Researcher: The target is the bacterial large ribosomal subunit protein bL21.

Target sequence: MYAIIESGGMQFRVEPGLKLNVPRIQAEEGDPVKLDRVMLVADGEKVSVGNPLVEGASVDAQVVEHGRGSKITVYKRKKRKGYEKTIGHRQDYTRIEIKSINT

Starting binder: MYEEVVKELKTYSKAELEEILRTVQRNLARAEKFPGDDPDGNHQIVKDFWTVIIETARELLRERQ

Predicted complex (target, then binder):
Amino acid sequence: MYAIIESGGMQFRVEPGLKLNVPRIQAEEGDPVKLDRVMLVADGEKVSVGNPLVEGASVDAQVVEHGRGSKITVYKRKKRKGYEKTIGHRQDYTRIEIKSINT
Amino acid sequence: MYEEVVKELKTYSKAELEEILRTVQRNLARAEKFPGDDPDGNHQIVKDFWTVIIETARELLRERQ
């Protein structure tokens, strides 16, 4: 069983037991979190595709930790000046553990 | 992973396939607009997933003309 969710403007494929980093969620470590933007649910051969959301679906998760991402190297797509510039960015994330997918 | 979704799409009517195509194209467009960190590769997996659905729906619609 898996679902496709949207959180923090990003979309993720999730299943019970998965740990993943998502854009920072305002919650404390150990807190339960309900993810209610579910775009698809697959339960065995039964598939529900949202338009855009699957009504009545949600995902229960638990906050594992918060953190900041690694530095990101930003490349200019067009090298108009013939140089390369490294820009260090750190993005806040929340690591969550998926507990269940509710339908 | 894709097998269950492809199987489900084969049960859809023409009108349902057209609606799914519109919905999933919109989902993919939104995913492409937000290039955040993807350390687990999960966001790319979702974009690939939507792409397979789009291609499958288009193929099924062609077969039904």
């Amino acid at each position: 069983m898996y679902a496709i969710i949207e959180s923090g403007g990003m979309q993720f494929r999730v299943e019970p037991g998965l740990k993943l980093n998502v854009p920072r969620i305002q919650a404390e470590e150990g807190d339960p979190v309900k993810l209610d933007r579910v775009m698809l649910v697959a339960d065995g051969e039964k598939v529900s595709v949202g338009n855009p959301l699957v009504e009545g679906a949600s995902v229960d998760a638990q906050v594992v930790e918060h953190g900041r991402g690694s530095k990101i190297t930003v490349y200019k797509r067009k090298k108009r000046k013939g140089y390369e510039k490294t820009i260090g960015h750190r993005q806040d994330y929340t690591r969550i553990e998926i507990k269940s997918i509710n339908t | 992973m894709y097998e269950e979704v492809v199987k489900e799409l084969k049960t859809y009517s023409k009108a349902e396939l057209e609606e799914i195509l519109r919905t999933v194209q919109r989902n993919l467009a939104r995913a492409e607009k937000f290039p955040g960190d993807d350390p687990d590769g999960n966001h790319q997996i979702v974009k690939d997933f939507w792409t397979v659905i789009i291609e499958t729906a288009r193929e099924l619609l062609r077969e039904r003309q």

Modeller: Every structure and effect here comes from computational prediction, not measurement.

Researcher: Is Val24Leu + Phe34Leu + Val46Asn predicted to improve binding, or is it a liability?

Modeller: A predicted liability. In the binder's third helix, Val46 packs against target Ile4, Gln11, Phe12 and Arg13; asparagine swaps all that for hydrogen bonding to Gln11. Binder Leu24 only grazes target Val49, and loop residue 34 shifts from target Gly9 to Met10. The lost packing is my suspect, though the edits aren't separated.

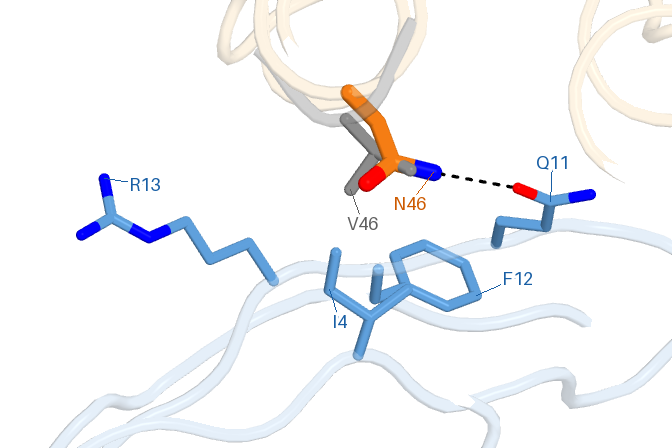
Val46Asn beside target Ile4, Gln11, Phe12 and Arg13, with the old side chain gray, the new one orange and target residues blue. Throughout, dashed lines are the polar contacts of just the one model drawn; only those that persist from model to model count as bonds in the text.

Researcher: Tighter or looser predicted binding after Lys7His?

Modeller: Neither, really. Binder Lys7, in the first helix, forms a salt bridge with target Glu45, while histidine finds no stable partner. That bridge appears dispensable.

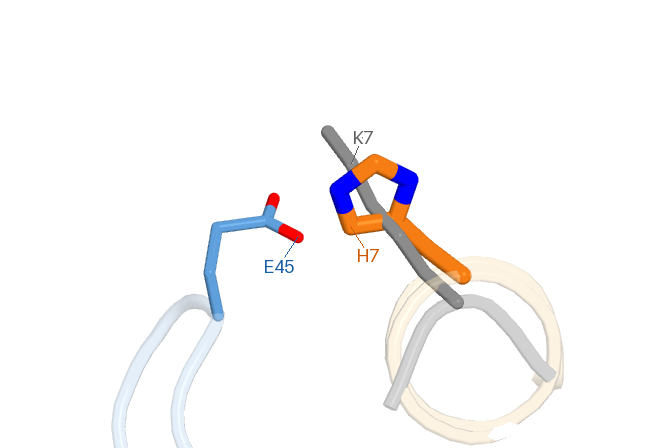
Lys7His with target Glu45.

Researcher: Should I expect Asn42Gln to boost binding?

Modeller: No, expect no change. In the binder's third helix, the longer amide keeps the hydrogen bond to target Arg13's backbone and gives up packing against Phe12, at no evident cost here.

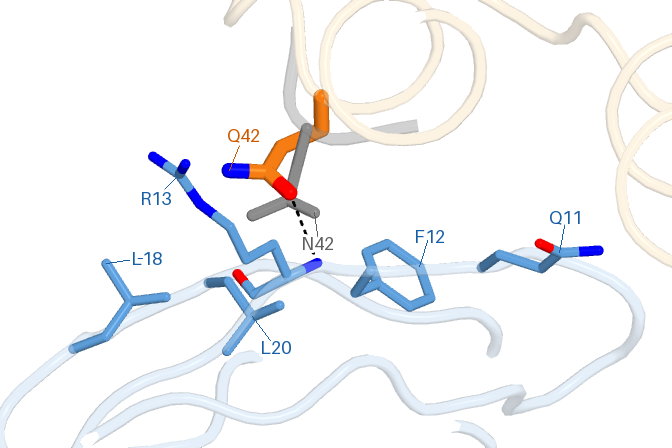
Asn42Gln with target Gln11, Phe12 and Arg13.

Researcher: Is the Val24Glu mutant a predicted improvement over the running best?

Modeller: No, a step backward. Binder Val24, in the second helix, has no consistent target contact, and glutamate merely brushes target Val49 and Gly50. Putting a charge beside that nonpolar patch may be unfavorable.

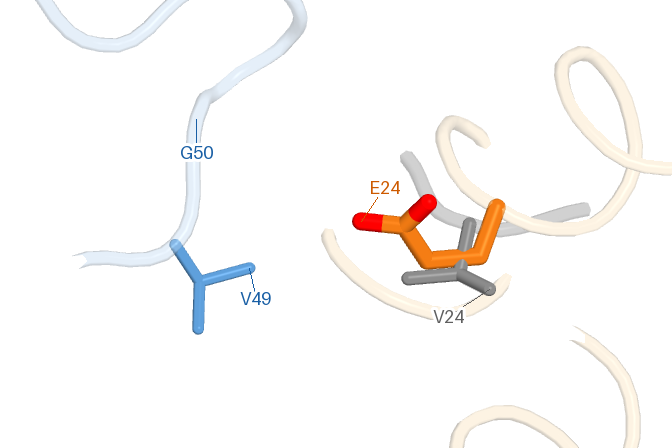
Val24Glu with target Val49 and Gly50.

Researcher: Is Ile20Trp + Gly36Phe + Asp37Ser a predicted upgrade?

Modeller: No, a downgrade. Binder Trp20 rests on target Val49, as isoleucine does. In the binder's loop, Phe36 spreads across target Met10, Pro23, Tyr93 and their neighbors, while Ser37 keeps a backbone hydrogen bond to target Gln91 but loses packing there and on Ile72. Binder Asn42 also lets go of target Phe12 and Arg13, so the added bulk may disturb the fit nearby.

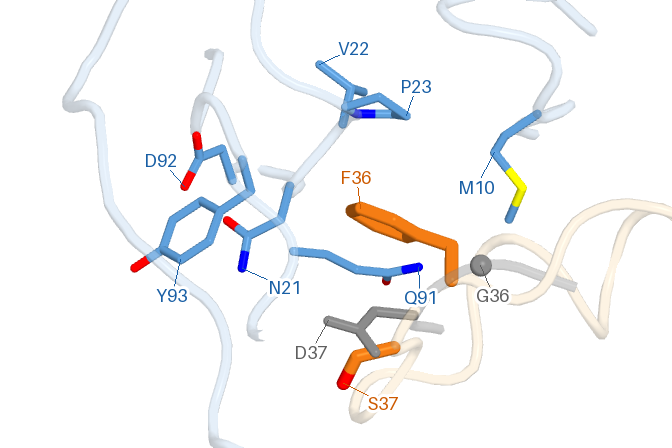
Gly36Phe + Asp37Ser with target Met10, Pro23, Gln91 and Tyr93.

Researcher: Does Asn27Pro help or hurt predicted binding?

Modeller: It hurts. Either residue makes a backbone hydrogen bond to target Gln11 and packs against Met39, so the contacts don't explain it. Proline may strain the binder's second helix.

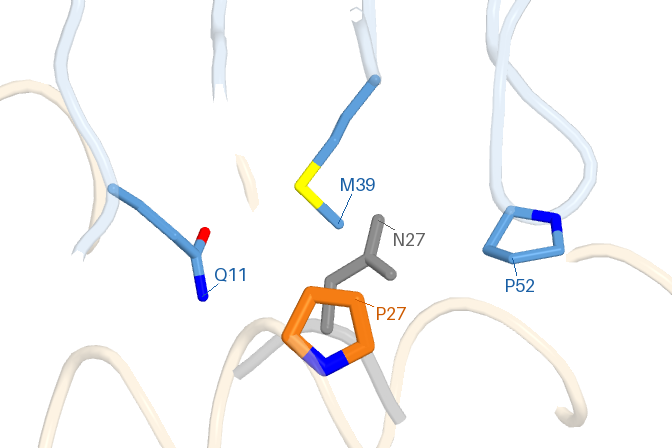
Asn27Pro with target Gln11, Met39 and Pro52.

Researcher: Tighter or looser after Met1Trp + Thr23Asn + Asn42Gln?

Modeller: Looser, by prediction. At the binder's tip, Trp1 adds packing against target Tyr2 and Ile4. But Asn23, in the second helix, loses threonine's hydrogen bond to target Asn51, and Gln42 loses the one to target Arg13's backbone. Asn42Gln alone is neutral in this background, which points to the other edits or the combination.

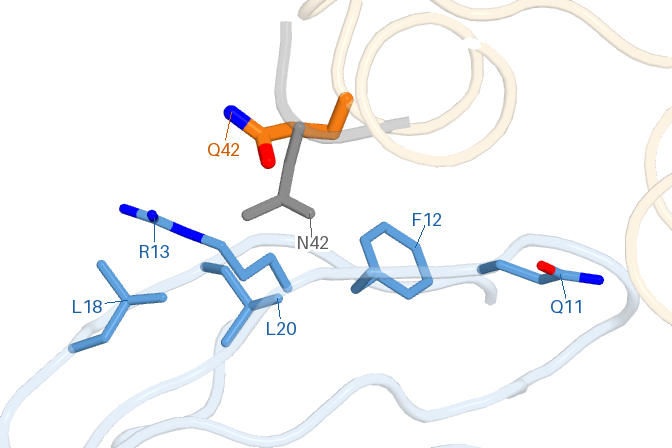
Asn42Gln with target Gln11, Phe12 and Arg13.

Researcher: Should I expect a boost from Glu4Asp + Glu19Arg + Phe34His?

Modeller: No, expect no change. In the binder's first helix, the shorter Asp4 loses glutamate's hydrogen bond to target Tyr2 and its packing on Tyr2 and Val47. Binder Arg19 leans on target Asn51 instead of hydrogen bonding, and binder His34 covers target Met10 as well as Gly9. These changes may be minor or may cancel.

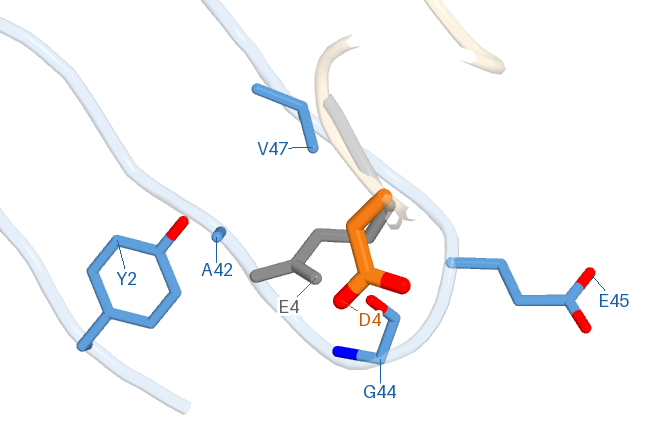
Glu4Asp with target Tyr2, Gly44 and Val47.

Researcher: Does the Val46Gln mutant improve on the running best in the predictions?

Modeller: No, it's a long step backward, with no reliable bound arrangement. Binder Val46 nestles among target Ile4, Gln11, Phe12 and Arg13. A long polar amide probably can't shed its water and fit that spot.

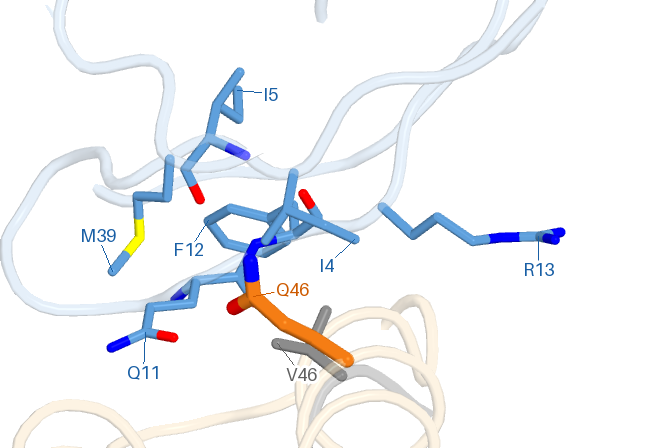
Val46Gln laid onto the earlier design's pose, with target Ile4, Gln11, Phe12 and Arg13.

Researcher: Is Phe34Ser a predicted upgrade?

Modeller: No, a sideways move. Binder Phe34 lies against target Gly9, and serine hydrogen bonds to that glycine's backbone instead. This loop position seems not to need a ring.

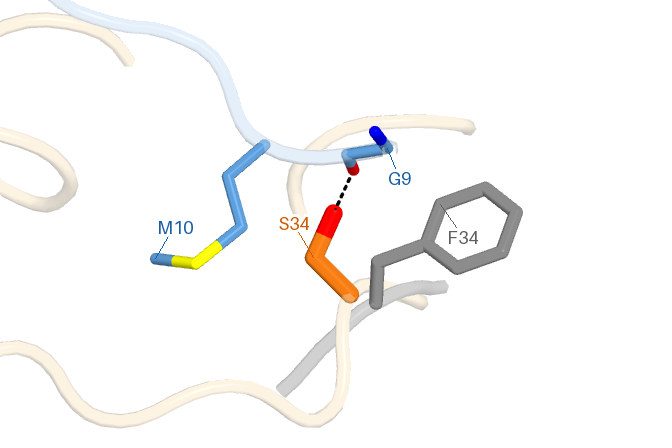
Phe34Ser with target Gly9 and Met10.

Researcher: Is Glu19Lys + Ala31Val + Val46Leu a predicted help or a liability?

Modeller: Neither; it's neutral. In the binder's second helix, Lys19 trades a hydrogen bond with target Asn51 for packing, and Val31 sits more snugly against target Gln11. Binder Leu46 loses target Arg13 but holds Ile4, Gln11 and Phe12. Staying hydrophobic plausibly lets it succeed where glutamine doesn't.

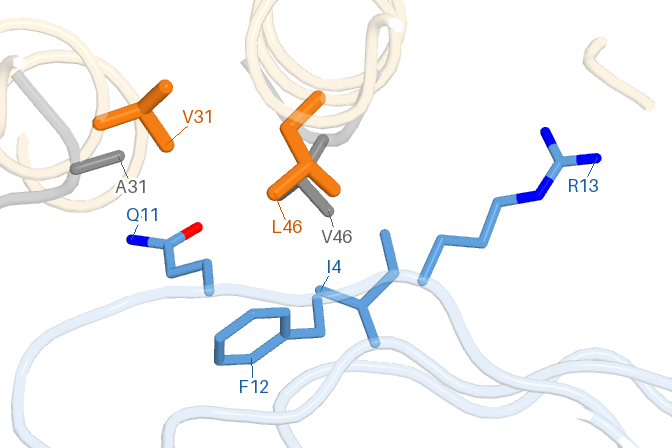
Val46Leu + Ala31Val with target Ile4, Gln11, Phe12 and Arg13.

Researcher: Tighter or looser after Pro39Glu?

Modeller: Tighter, in the prediction, so this becomes the running best. Neither residue at this binder loop position makes lasting target contact. Binder Arg30 no longer sits near the like charge of target Arg37, but the contacts give no direct explanation. A change in loop flexibility or charge might contribute.

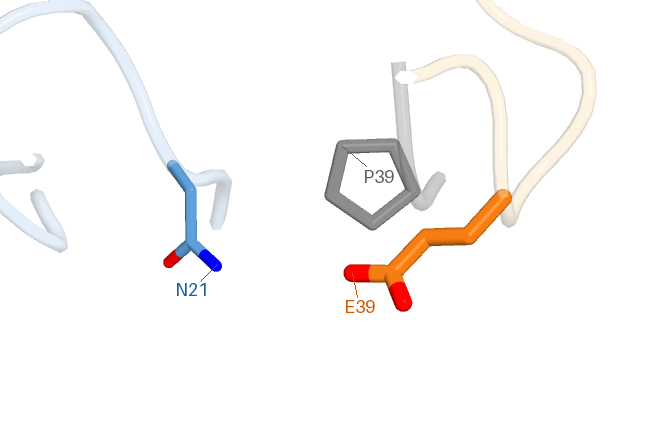
Pro39Glu with target Asn21.

Researcher: Should I expect Phe34Asn to boost binding?

Modeller: No, expect no change. Binder Phe34 now only skims target Gly9 and Met10, and asparagine settles against Gly9. Binder Arg30 is back near target Arg37 without a clear penalty, so relieving that repulsion is a doubtful explanation for the Pro39Glu gain.

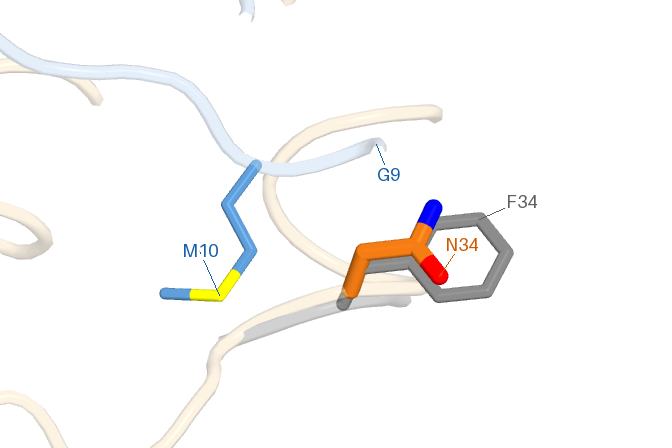
Phe34Asn with target Gly9 and Met10.

Researcher: Is the Glu4Tyr mutant a predicted improvement over the running best?

Modeller: Yes, an improvement, and it's carried forward. In this background binder Glu4 just packs against target Val47, whereas tyrosine lies against the target loop at Gly44 and Glu45. An uncharged ring may suit that acidic neighborhood better than a carboxylate.

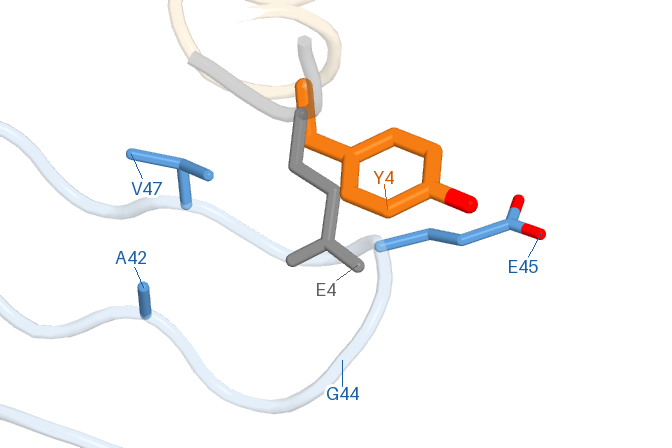
Glu4Tyr with target Gly44, Glu45 and Val47.

Researcher: Is Tyr4Glu + Asn27Asp + Trp50Val a predicted upgrade?

Modeller: No, a severe downgrade, and the binder has no dependable placement. The mutant undoes the gain at binder position 4 and puts a charge at 27, beside target Met39. It also removes Trp50, which reaches from the third helix to cover target Ile4, Met39 and Leu40 and hydrogen bond to Gln11. Valine can hardly do both jobs, but its share of the damage isn't isolated.

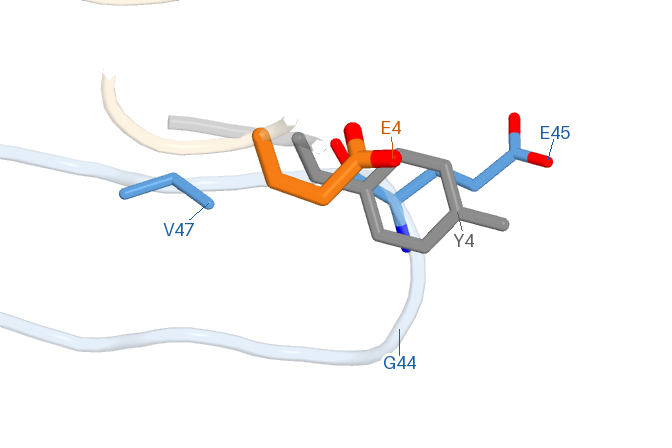
Tyr4Glu with target Gly44, Glu45 and Val47.

Researcher: Does Tyr4His + Gly36Pro + Phe49Leu improve predicted binding, or is it a liability?

Modeller: It improves it, and all three join the running best. Binder His4 leaves the target's Gly44 loop to pack against Tyr2 and Val47, hydrogen bonding to Tyr2. Binder Pro36 packs against target Met10 and Phe12, where glycine hardly reaches Met10. In the third helix, Leu49 gives up target Tyr2 but keeps Ile4 and Leu40. The smaller leucine may leave Tyr2 free for histidine, though the credit belongs to the set.

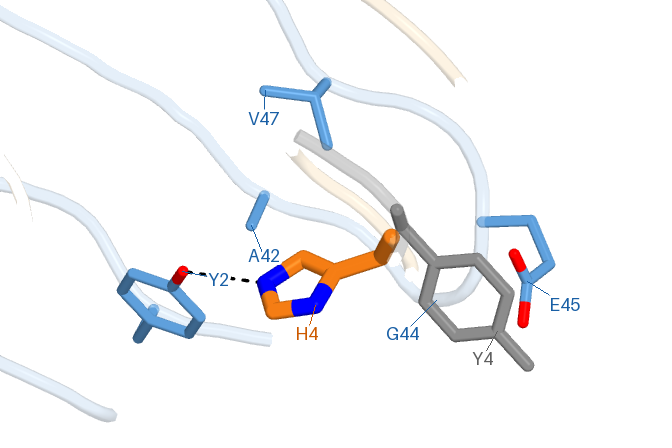
Tyr4His with target Tyr2, Gly44, Glu45 and Val47.

Researcher: Tighter or looser after Asn42Gln on this background?

Modeller: Looser, by prediction. Both amides pack against target Arg13 and hydrogen bond to its backbone, so the contacts offer no reason. The same edit is neutral in the starting binder; perhaps the altered interface has less room for the extra methylene.

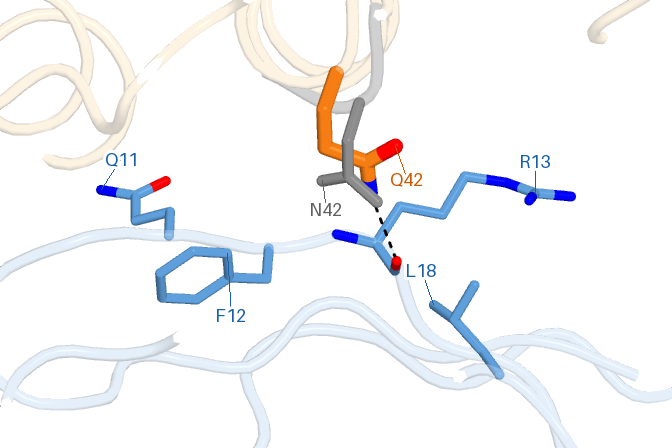
Asn42Gln with target Phe12, Arg13 and Leu18.

Researcher: Should I expect Pro36Thr to boost binding?

Modeller: No, expect no change. Threonine packs against target Met10 and Phe12 just as proline does. That suggests a compact side chain is enough in this binder loop, without proline's rigidity.

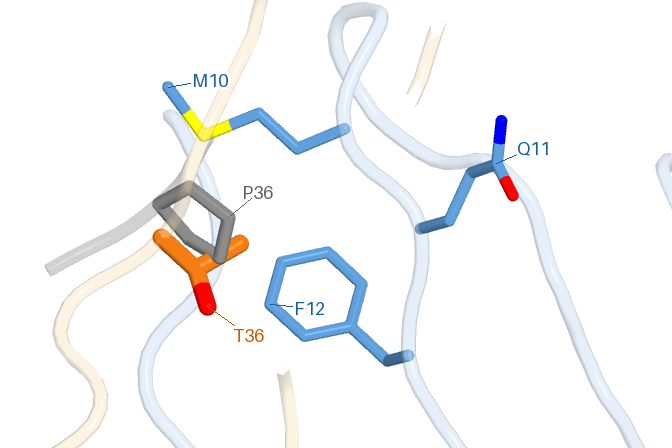
Pro36Thr with target Met10, Gln11 and Phe12.

Researcher: Is the Val46Thr mutant a predicted improvement over the running best?

Modeller: No, a step backward. Threonine has nearly valine's shape, with a hydroxyl replacing a methyl, yet it keeps only target Ile4 and loses Gln11, Phe12 and Arg13. That implicates polarity at binder position 46, consistent with the asparagine, glutamine and leucine mutants.

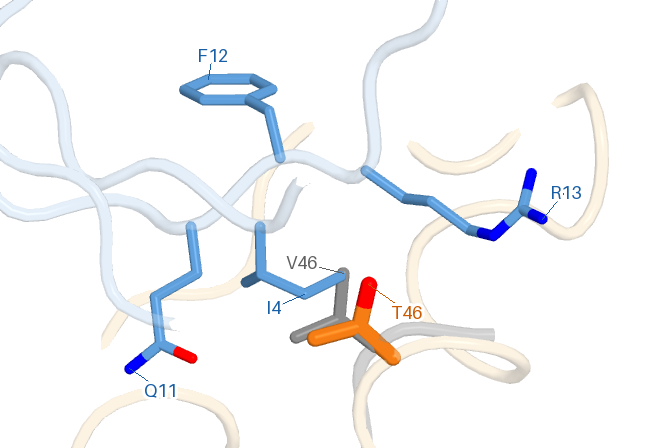
Val46Thr with target Ile4, Gln11, Phe12 and Arg13.

Researcher: Which design is best overall?

Modeller: The one carrying Glu4His + Gly36Pro + Pro39Glu + Phe49Leu relative to the start. It is predicted to bind far better, with a confidently modelled interface.

Final binder: MYEHVVKELKTYSKAELEEILRTVQRNLARAEKFPPDDEDGNHQIVKDLWTVIIETARELLRERQ

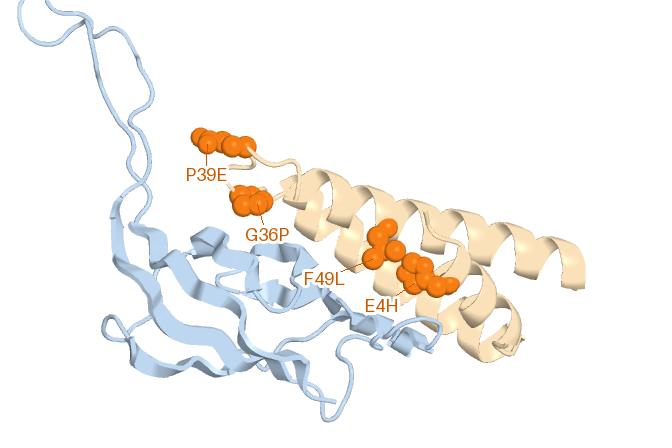
The final complex, with the target pale blue, the binder pale orange and side chains that differ from the start as orange spheres.

Researcher: What does this target want from a binder?

Modeller: The predictions favor a hydrophobic helix face against the target strands bearing Ile4, Phe12, Met39 and Leu40. Binder position 46 has the clearest requirement: valine, or possibly leucine. Beside it, the best design has leucine at 49 and tryptophan at 50, although neither is examined alone.

Around that core, they favor an uncharged ring at binder position 4, a compact residue at 36 against target Met10 and Phe12, and glutamate over proline at 39. Asparagine is preferred at 42, bonding to target Arg13's backbone. The second helix adds Ile20 on target Val49, Thr23 bonded to target Asn51, Asn27 on target Met39 and Arg30 paired with target Glu6. Binder positions 7, 19 and 34 look tolerant.

The predictions argue against polar side chains at binder position 46, glutamate at 24 and proline at 27. Mutants that put bulky aromatics at 20 and 36 or shrink Trp50 also fare worse, though those edits come with others.